# Side-chain replacements in a minibinder for guanylate kinase

The target was guanylate kinase from Eubacteriales.

Target sequence: MGKIFCLMGKSSSGKDTIFKEINDDKDLDLKPIVSYTTRPKRINETNGVEYFFINTDELNKFEKENKVIEKRVYHTVHGDWFYGTINDGQIDLNKNNYLLITTLEAYKNLRDYFGDDKVCPFYIDIEDGIRLERALERERKQDKPNYDELCRRFIADNKDFSDENLSTLGINKFYINENLENCINDIKKDILKLIQ

Starting binder sequence: MRRRGRLSESEARRRLERVRKQAERELRRYDPNNPYYIEAVLDQALDEIFRELGGRVDEFSDDELVEMMRRAYRRALRQQ

Predicted starting complex, target first:
Amino acid sequence: MGKIFCLMGKSSSGKDTIFKEINDDKDLDLKPIVSYTTRPKRINETNGVEYFFINTDELNKFEKENKVIEKRVYHTVHGDWFYGTINDGQIDLNKNNYLLITTLEAYKNLRDYFGDDKVCPFYIDIEDGIRLERALERERKQDKPNYDELCRRFIADNKDFSDENLSTLGINKFYINENLENCINDIKKDILKLIQ
Amino acid sequence: MRRRGRLSESEARRRLERVRKQAERELRRYDPNNPYYIEAVLDQALDEIFRELGGRVDEFSDDELVEMMRRAYRRALRQQ
């Protein structure tokens, strides 16, 4: 049966590059999951691409039907904005496997909704000194480098993905990205075992 | 040389929308795991800047407006 594969990692862990390589692999045939929001659609956005844009009545219907998997609500001067994942037919674990990048909280909520056997964590790790060096190298190539923001994010990521937070969610296997190709291959190999 | 003109309300909103998209791209590089919060804070920042400046947004460069939005985001993070 189908699985949801959650890629996670600190900034500059290489998770976006790894996501792209795995997502592009035709043998894995992994589908995306598009988030829902009640914020107004912007003029240049397309429903079903950036988000599925819904109103409060539609959200209330999904909530009554127990289809809201995870949500975050932000209070704005224009009212409350919901962002979340909704199981409205987009997710069919009888037919498909899915790949997405998640926070630890989103992973937990997906896991609690679908079960431990359906939602598989893939935490991409790299030693902090190497990760900081990669972040610095990339930042120096920007037209307008912002090293204060780089440092702030580095510290925030270490808090968000602390050893305590990872352990609490039972994430014990780390995919070490010291060699990108090897890391990608290790992840693909484990995904293949899980979808067989 | 600075330009003296004032933009119409629709022109000012359109410019601030472009600036907001740029600020979102930049903030997502630094805070890639928090995209929804970036969107919420920057939408509020856009409204506050529009309310304060209106057509006077043409007195500022795109870089200056982006920095105003980035500062709003950092303030919101500290208050979280």

Binding was never measured; all structures and outcomes here are computational predictions.

## Round 1: R29Y and D43Q

Engineered into the starting design, R29Y and D43Q loosened predicted binding. The binder's Arg29, in helix 1, had formed a salt bridge with target Glu139 and rested against Gln142, while its Asp43, in helix 2, had lain against target Trp81. The variant could not be placed on the target with confidence, so its contacts were unknown. Tyrosine cannot supply arginine's positive charge, which offered one explanation, but either replacement could have been responsible. The starting design remained the running best.

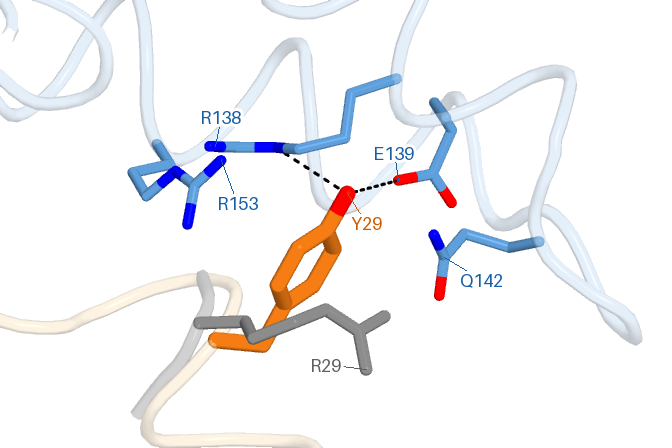
R29Y, with the old side chain in gray, the new one in orange, and target Arg138, Glu139, Gln142 and Arg153 in blue. The close-ups each come from a single predicted structure, whose polar contacts are dashed; the text goes by what most predictions agree on, which may be fewer bonds.

## Round 2: E24W

Carrying E24W, the binder was predicted to hold the target far more weakly than the running best did. Glu24, in binder helix 1, had made a salt bridge with Arg42 in a target loop. With tryptophan there, no reliable binding arrangement emerged. Losing the charge pair probably mattered, and the bulky ring may also have been hard to accommodate. Glu24 stayed.

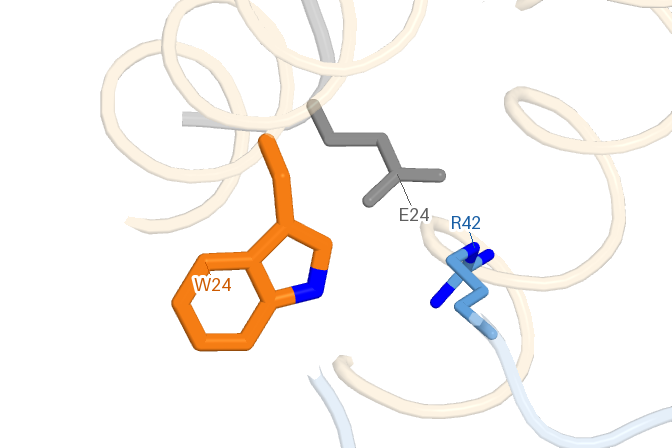
E24W shown with target Arg42.

## Round 3: K21E

The prediction for K21E was favorable, and this variant became the running best. Lysine and glutamate alike only grazed target Asn44 from this helix 1 position. Elsewhere, binder Arg20 stopped resting against target Arg42, and binder Tyr30 lost a backbone hydrogen bond to target Arg153. These contacts did not explain the gain. Charges also act at a distance, so an acid may simply have suited the neighborhood of target Arg42 better.

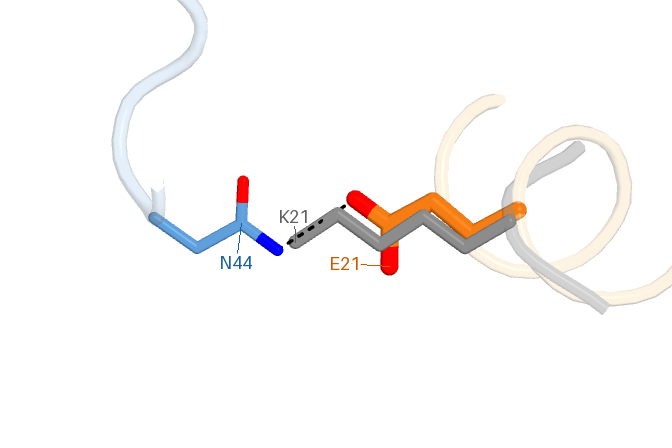
K21E shown with target Asn44.

## Round 4: E39Q

Introducing E39Q greatly loosened modelled binding, and the replacement was dropped. From binder helix 2, Glu39 had formed a salt bridge with target Arg39, and had both hydrogen-bonded to and nestled against target Tyr51 and Tyr83. The glutamine variant had no trustworthy placement. Because glutamine keeps nearly the same shape while exchanging a carboxylate for a neutral amide, the result suggested that this site depended on the charged group itself.

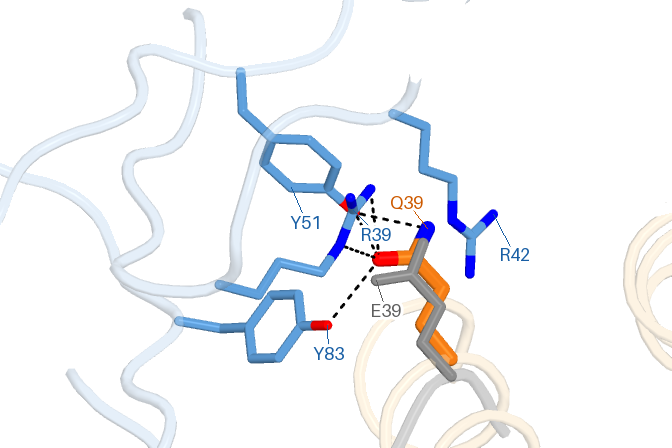
E39Q with target Arg39, Arg42, Tyr51 and Tyr83.

## Round 5: D43L

With D43L, the computed interaction was weaker than that of the running best. Binder Asp43 had touched target Trp81, whereas leucine also reached target Arg39 and Arg42. Binder Tyr30 regained its backbone hydrogen bond, and binder Gln44 met target Thr76. However, binder Glu24 lost its salt bridge to Arg42, and binder Glu39 came near the like-charged target Glu45. The larger, nonpolar side chain may have disturbed charge pairing worth more than the added contacts. It was not kept.

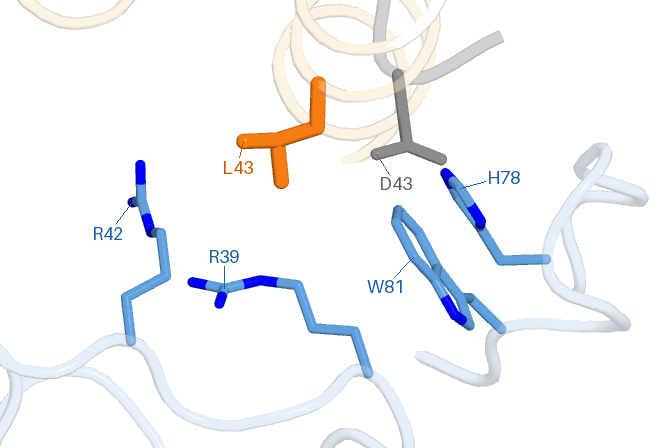
D43L with target Arg39, Arg42, His78 and Trp81.

## Round 6: R20E

R20E was unfavorable for predicted binding and was set aside. In binder helix 1, Arg20 had sat close to another positive charge, target Arg42. Glutamate turned that apparent repulsion into a salt bridge, and binder Tyr30 recovered its backbone hydrogen bond to target Arg153. Both changes looked helpful, so the contacts left the outcome unexplained. A new salt bridge did not guarantee a better design.

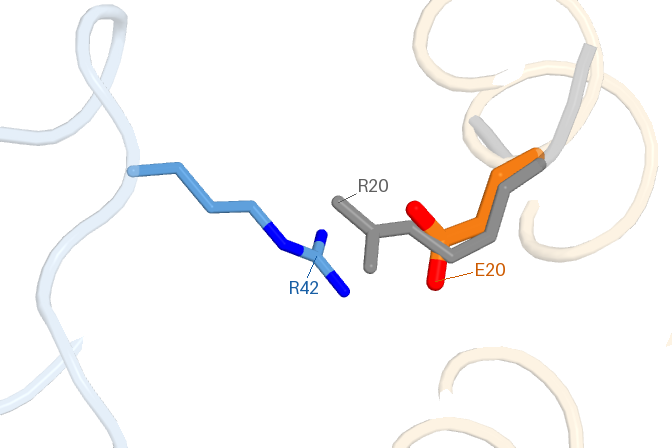
R20E shown with target Arg42.

## Round 7: A40S and E48L

Built into the running best, A40S and E48L weakened predicted binding. Both lay in binder helix 2. Serine leaned on target Tyr74 as alanine had, position 48 made no lasting target contact in either form, and binder Tyr36 gained contact with target Arg72. Partly burying a hydroxyl or exposing a leucine could each have carried a cost, but the pairing prevented assigning blame. Neither was retained.

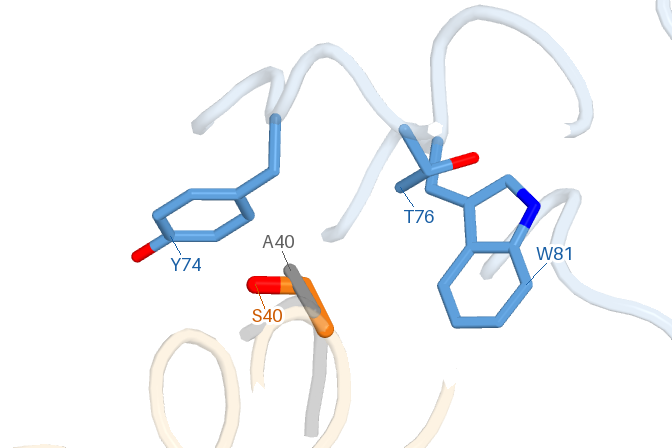
A40S with target Tyr74, Thr76 and Trp81.

## Round 8: D43L and R70N

Bearing D43L and R70N, the binder formed a weaker modelled interaction, leaving the running best unchanged. Leucine again spread across target Arg39, Arg42 and Trp81, and binder Glu24 again lost its salt bridge. In binder helix 4, Asn70 gave up the salt bridge that arginine had made with target Glu149. New contacts apparently failed to compensate: binder Glu17 paired with target Arg42, and binder Asn33 reached target Phe161 and the backbone of Gly9. Since D43L had been unfavorable alone, the effect of R70N remained uncertain.

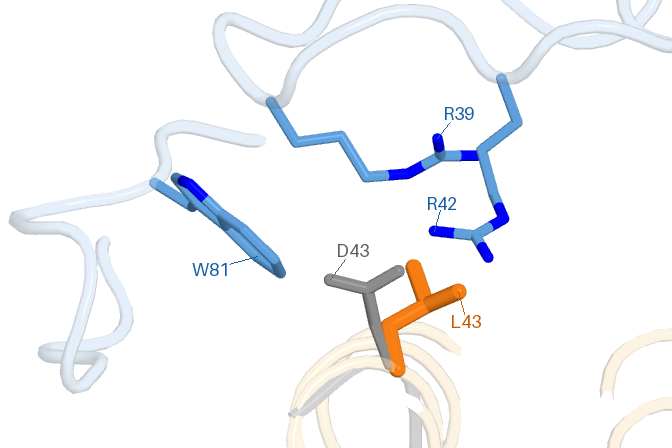
D43L with target Arg39, Arg42 and Trp81, the old binder superimposed on the new pose.

## Round 9: D43A and D47E

Together, D43A and D47E were favorable in the prediction, and both were carried forward. Binder Ala43 kept the contact with target Trp81. One helical turn along, binder Asp47 had touched and hydrogen-bonded to target His78; the longer glutamate lost that bond but lay against both Val77 and His78. Binder Tyr36 gained contact with target Arg72, while binder Tyr30 lost contact with target Leu150. A small methyl group plausibly suited the tryptophan ring better than a carboxylate, although this round alone could not separate the replacements.

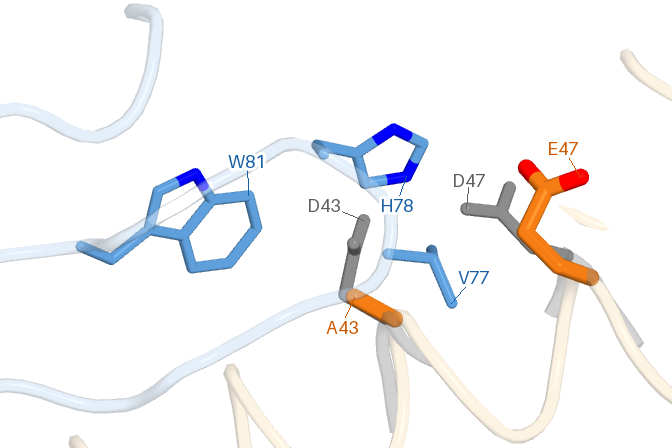
D43A and D47E with target Val77, His78 and Trp81.

## Round 10: A43T and R74K

Placed in the new running best, A43T and R74K sharply loosened predicted binding and were discarded. Binder Thr43 stayed against target Trp81 and added a hydrogen bond to target Arg42. In binder helix 4, Arg74 had pressed against target Glu149, which lysine scarcely reached. A branched, polar residue at 43, the diminished helix 4 contact, or both might have caused the loss.

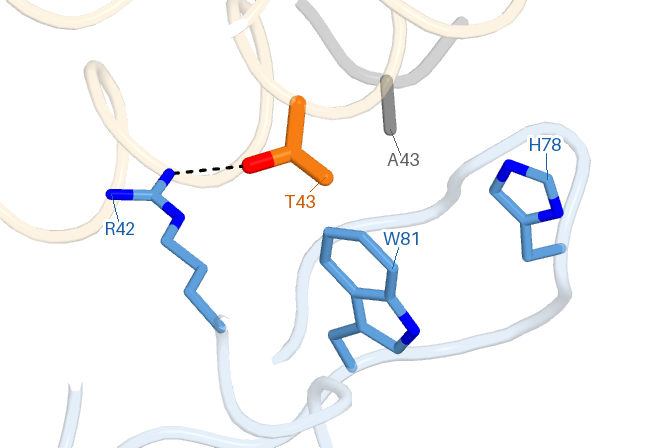
A43T with target Arg42, His78 and Trp81.

## Round 11: A43S and R70Y

With A43S and R70Y, the expected interaction was weaker than that of the running best, so neither was kept. Binder Ser43 still met target Trp81. Binder Arg70 had by now only brushed target Asn146 and Glu149, and tyrosine brushed Asn146 alone. The result fitted a preference for a residue both small and nonpolar at 43, but serine, like threonine, was never tested alone.

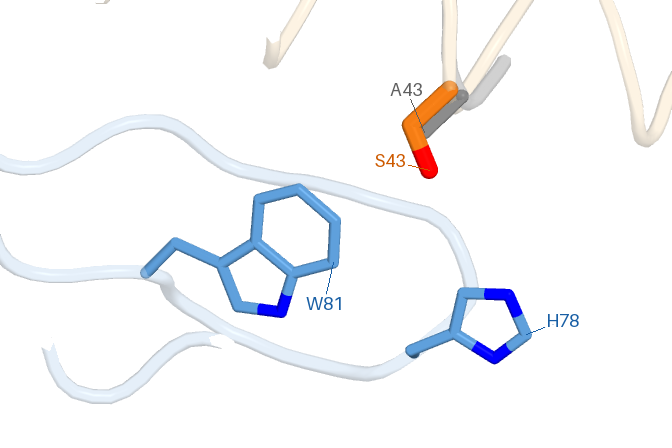
A43S with target His78 and Trp81.

## Round 12: Q44N

Q44N had a favorable computed effect and joined the running best. In binder helix 2, Gln44 had rested against target Val77. Asparagine, shorter by one methylene, instead touched target Thr76 and hydrogen-bonded to the backbone of Val77. Binder Asp63 also settled against target Lys144. The shorter side chain probably put its amide at a better distance from the target loop's main chain.

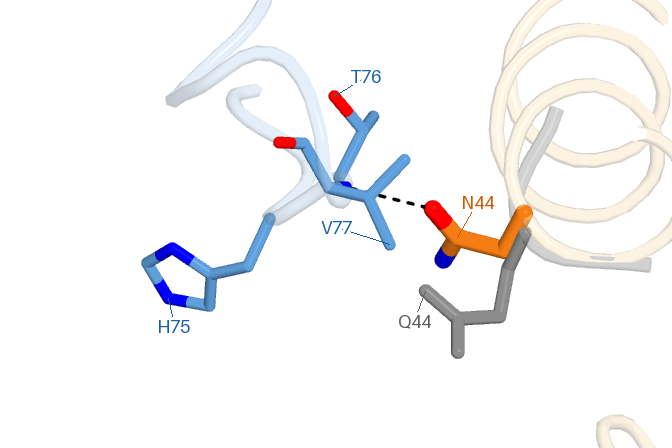
Q44N with target His75, Thr76 and Val77.

## Round 13: E39P

Engineered into the running best, E39P greatly reduced predicted affinity and was rejected. Proline lost the glutamate's salt bridge and hydrogen bonds, and merely skimmed target Arg42, Trp81 and Tyr83. Binder Asn33 and Asp63 also stopped resting against target Thr103 and Lys144, respectively. Proline may have strained helix 2, but the similar result with glutamine pointed to the missing carboxylate as a shared cause.

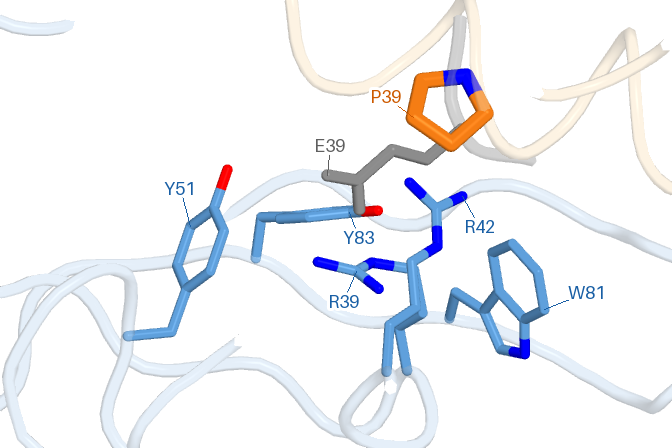
E39P with target Arg39, Arg42, Tyr51, Trp81 and Tyr83.

## Round 14: E47D

Carrying E47D, the binder roughly matched the running best in predicted binding, and Glu47 stayed. Aspartate kept the contact with target Val77 but lost that with His78. This reversal helped interpret round 9: if either acid served at binder position 47, D43A had probably supplied the earlier gain. The inference was imperfect, because binder position 44 had changed in between.

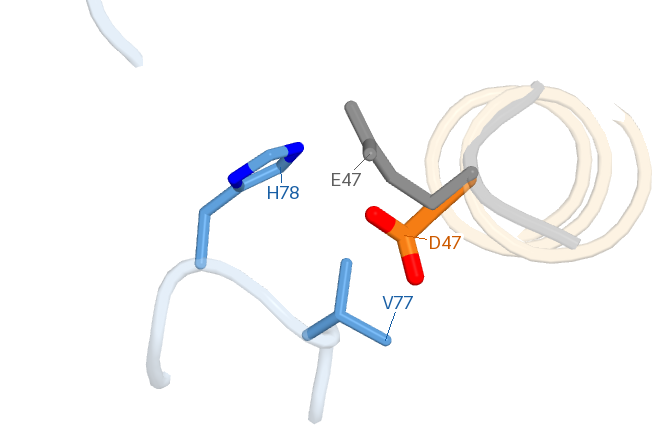
E47D with target Val77 and His78.

## Round 15: N34E and L77R

The pair N34E and L77R was favorable for modelled binding, and both were adopted. In a binder loop, Asn34 had lightly touched target Tyr74, while glutamate found no consistent partner. In binder helix 4, Leu77 had hardly reached target Arg152; arginine lay against it, despite their like charges, and formed a salt bridge with target Glu149 as binder Arg74 lost its own. Binder Asp31 gained a salt bridge to Arg152, and binder Tyr30 regained its backbone hydrogen bond to target Arg153. This rearranged charge network may have explained the gain, though neither replacement was isolated.

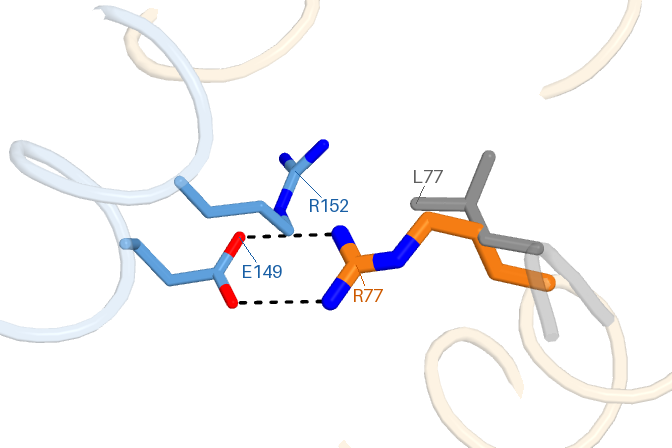
L77R with target Glu149 and Arg152.

## Round 16: E24V and E39M

Adding E24V and E39M loosened predicted binding severely, and both were dropped. Binder Val24 had no persistent contact in place of the salt bridge to target Arg42. Binder Met39 only grazed target Arg42, Trp81 and Tyr83, losing the polar bonds to Arg39, Tyr51 and Tyr83. Their shares of the loss were unknown, but the earlier single replacements suggested that both acids mattered.

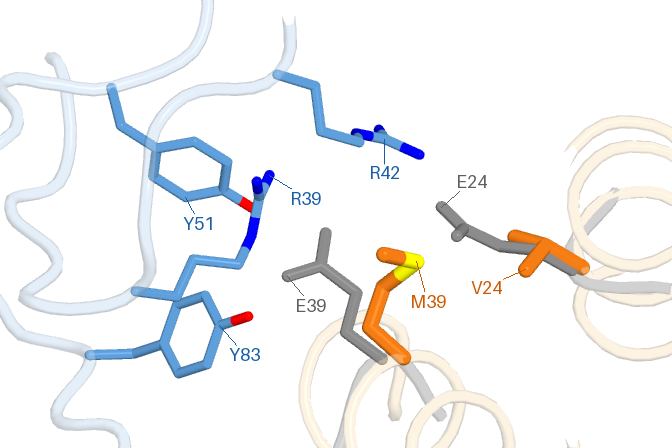
E24V and E39M with target Arg39, Arg42, Tyr51 and Tyr83.

## Round 17: F50Y

With F50Y, the computed interaction was about as strong as that of the running best. Neither ring at this position in binder helix 2 made sustained contact with the target, which probably explained why an added hydroxyl mattered so little. Phe50 was retained.

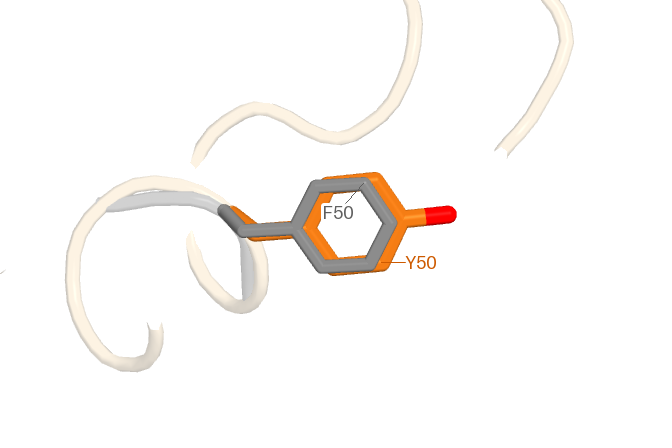
F50Y, with no target residue near enough to be drawn.

## The best design and what the target favors

The best design carried K21E, N34E, D43A, Q44N, D47E and L77R. It was predicted to bind far better than the start, with a confidently modelled interface.

Final binder sequence: MRRRGRLSESEARRRLERVREQAERELRRYDPNEPYYIEAVLANALEEIFRELGGRVDEFSDDELVEMMRRAYRRARRQQ

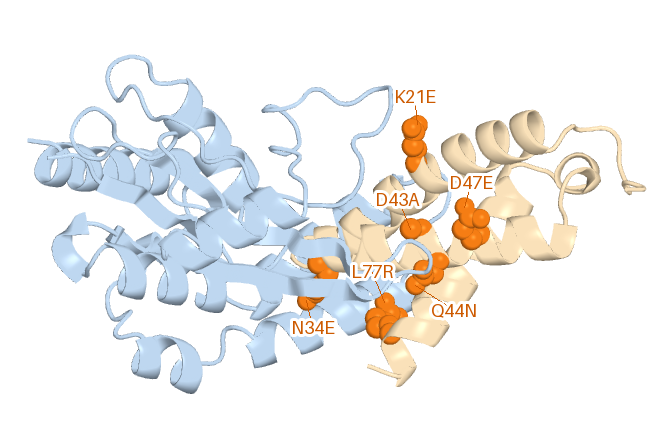
The final complex, with the target in pale blue, the binder in pale orange and side chains differing from the start as orange spheres.

Above all, the predictions favored keeping two binder glutamates: Glu39, facing target Arg39, Tyr51 and Tyr83, and Glu24, facing target Arg42. Along binder helix 2, they favored a small nonpolar alanine at 43 against target Trp81 and an asparagine at 44 to reach the backbone of target Val77. Either acid served at 47. Binder Glu21 also helped, as did Arg77, paired with target Glu149, when introduced with Glu34.

The final interface also included binder Arg29 and Tyr30 at target Glu139, binder Tyr36, Tyr37 and Ala40 around target Tyr74, and binder Asp63 at target Lys144. None was replaced alone, so their requirements remained less certain.

The predictions argued against removing either key carboxylate, putting leucine at binder position 43, or reversing the charge of binder Arg20. More tentatively, they disfavored polar residues at 43. Extra contacts alone were a poor guide to which design would fare better.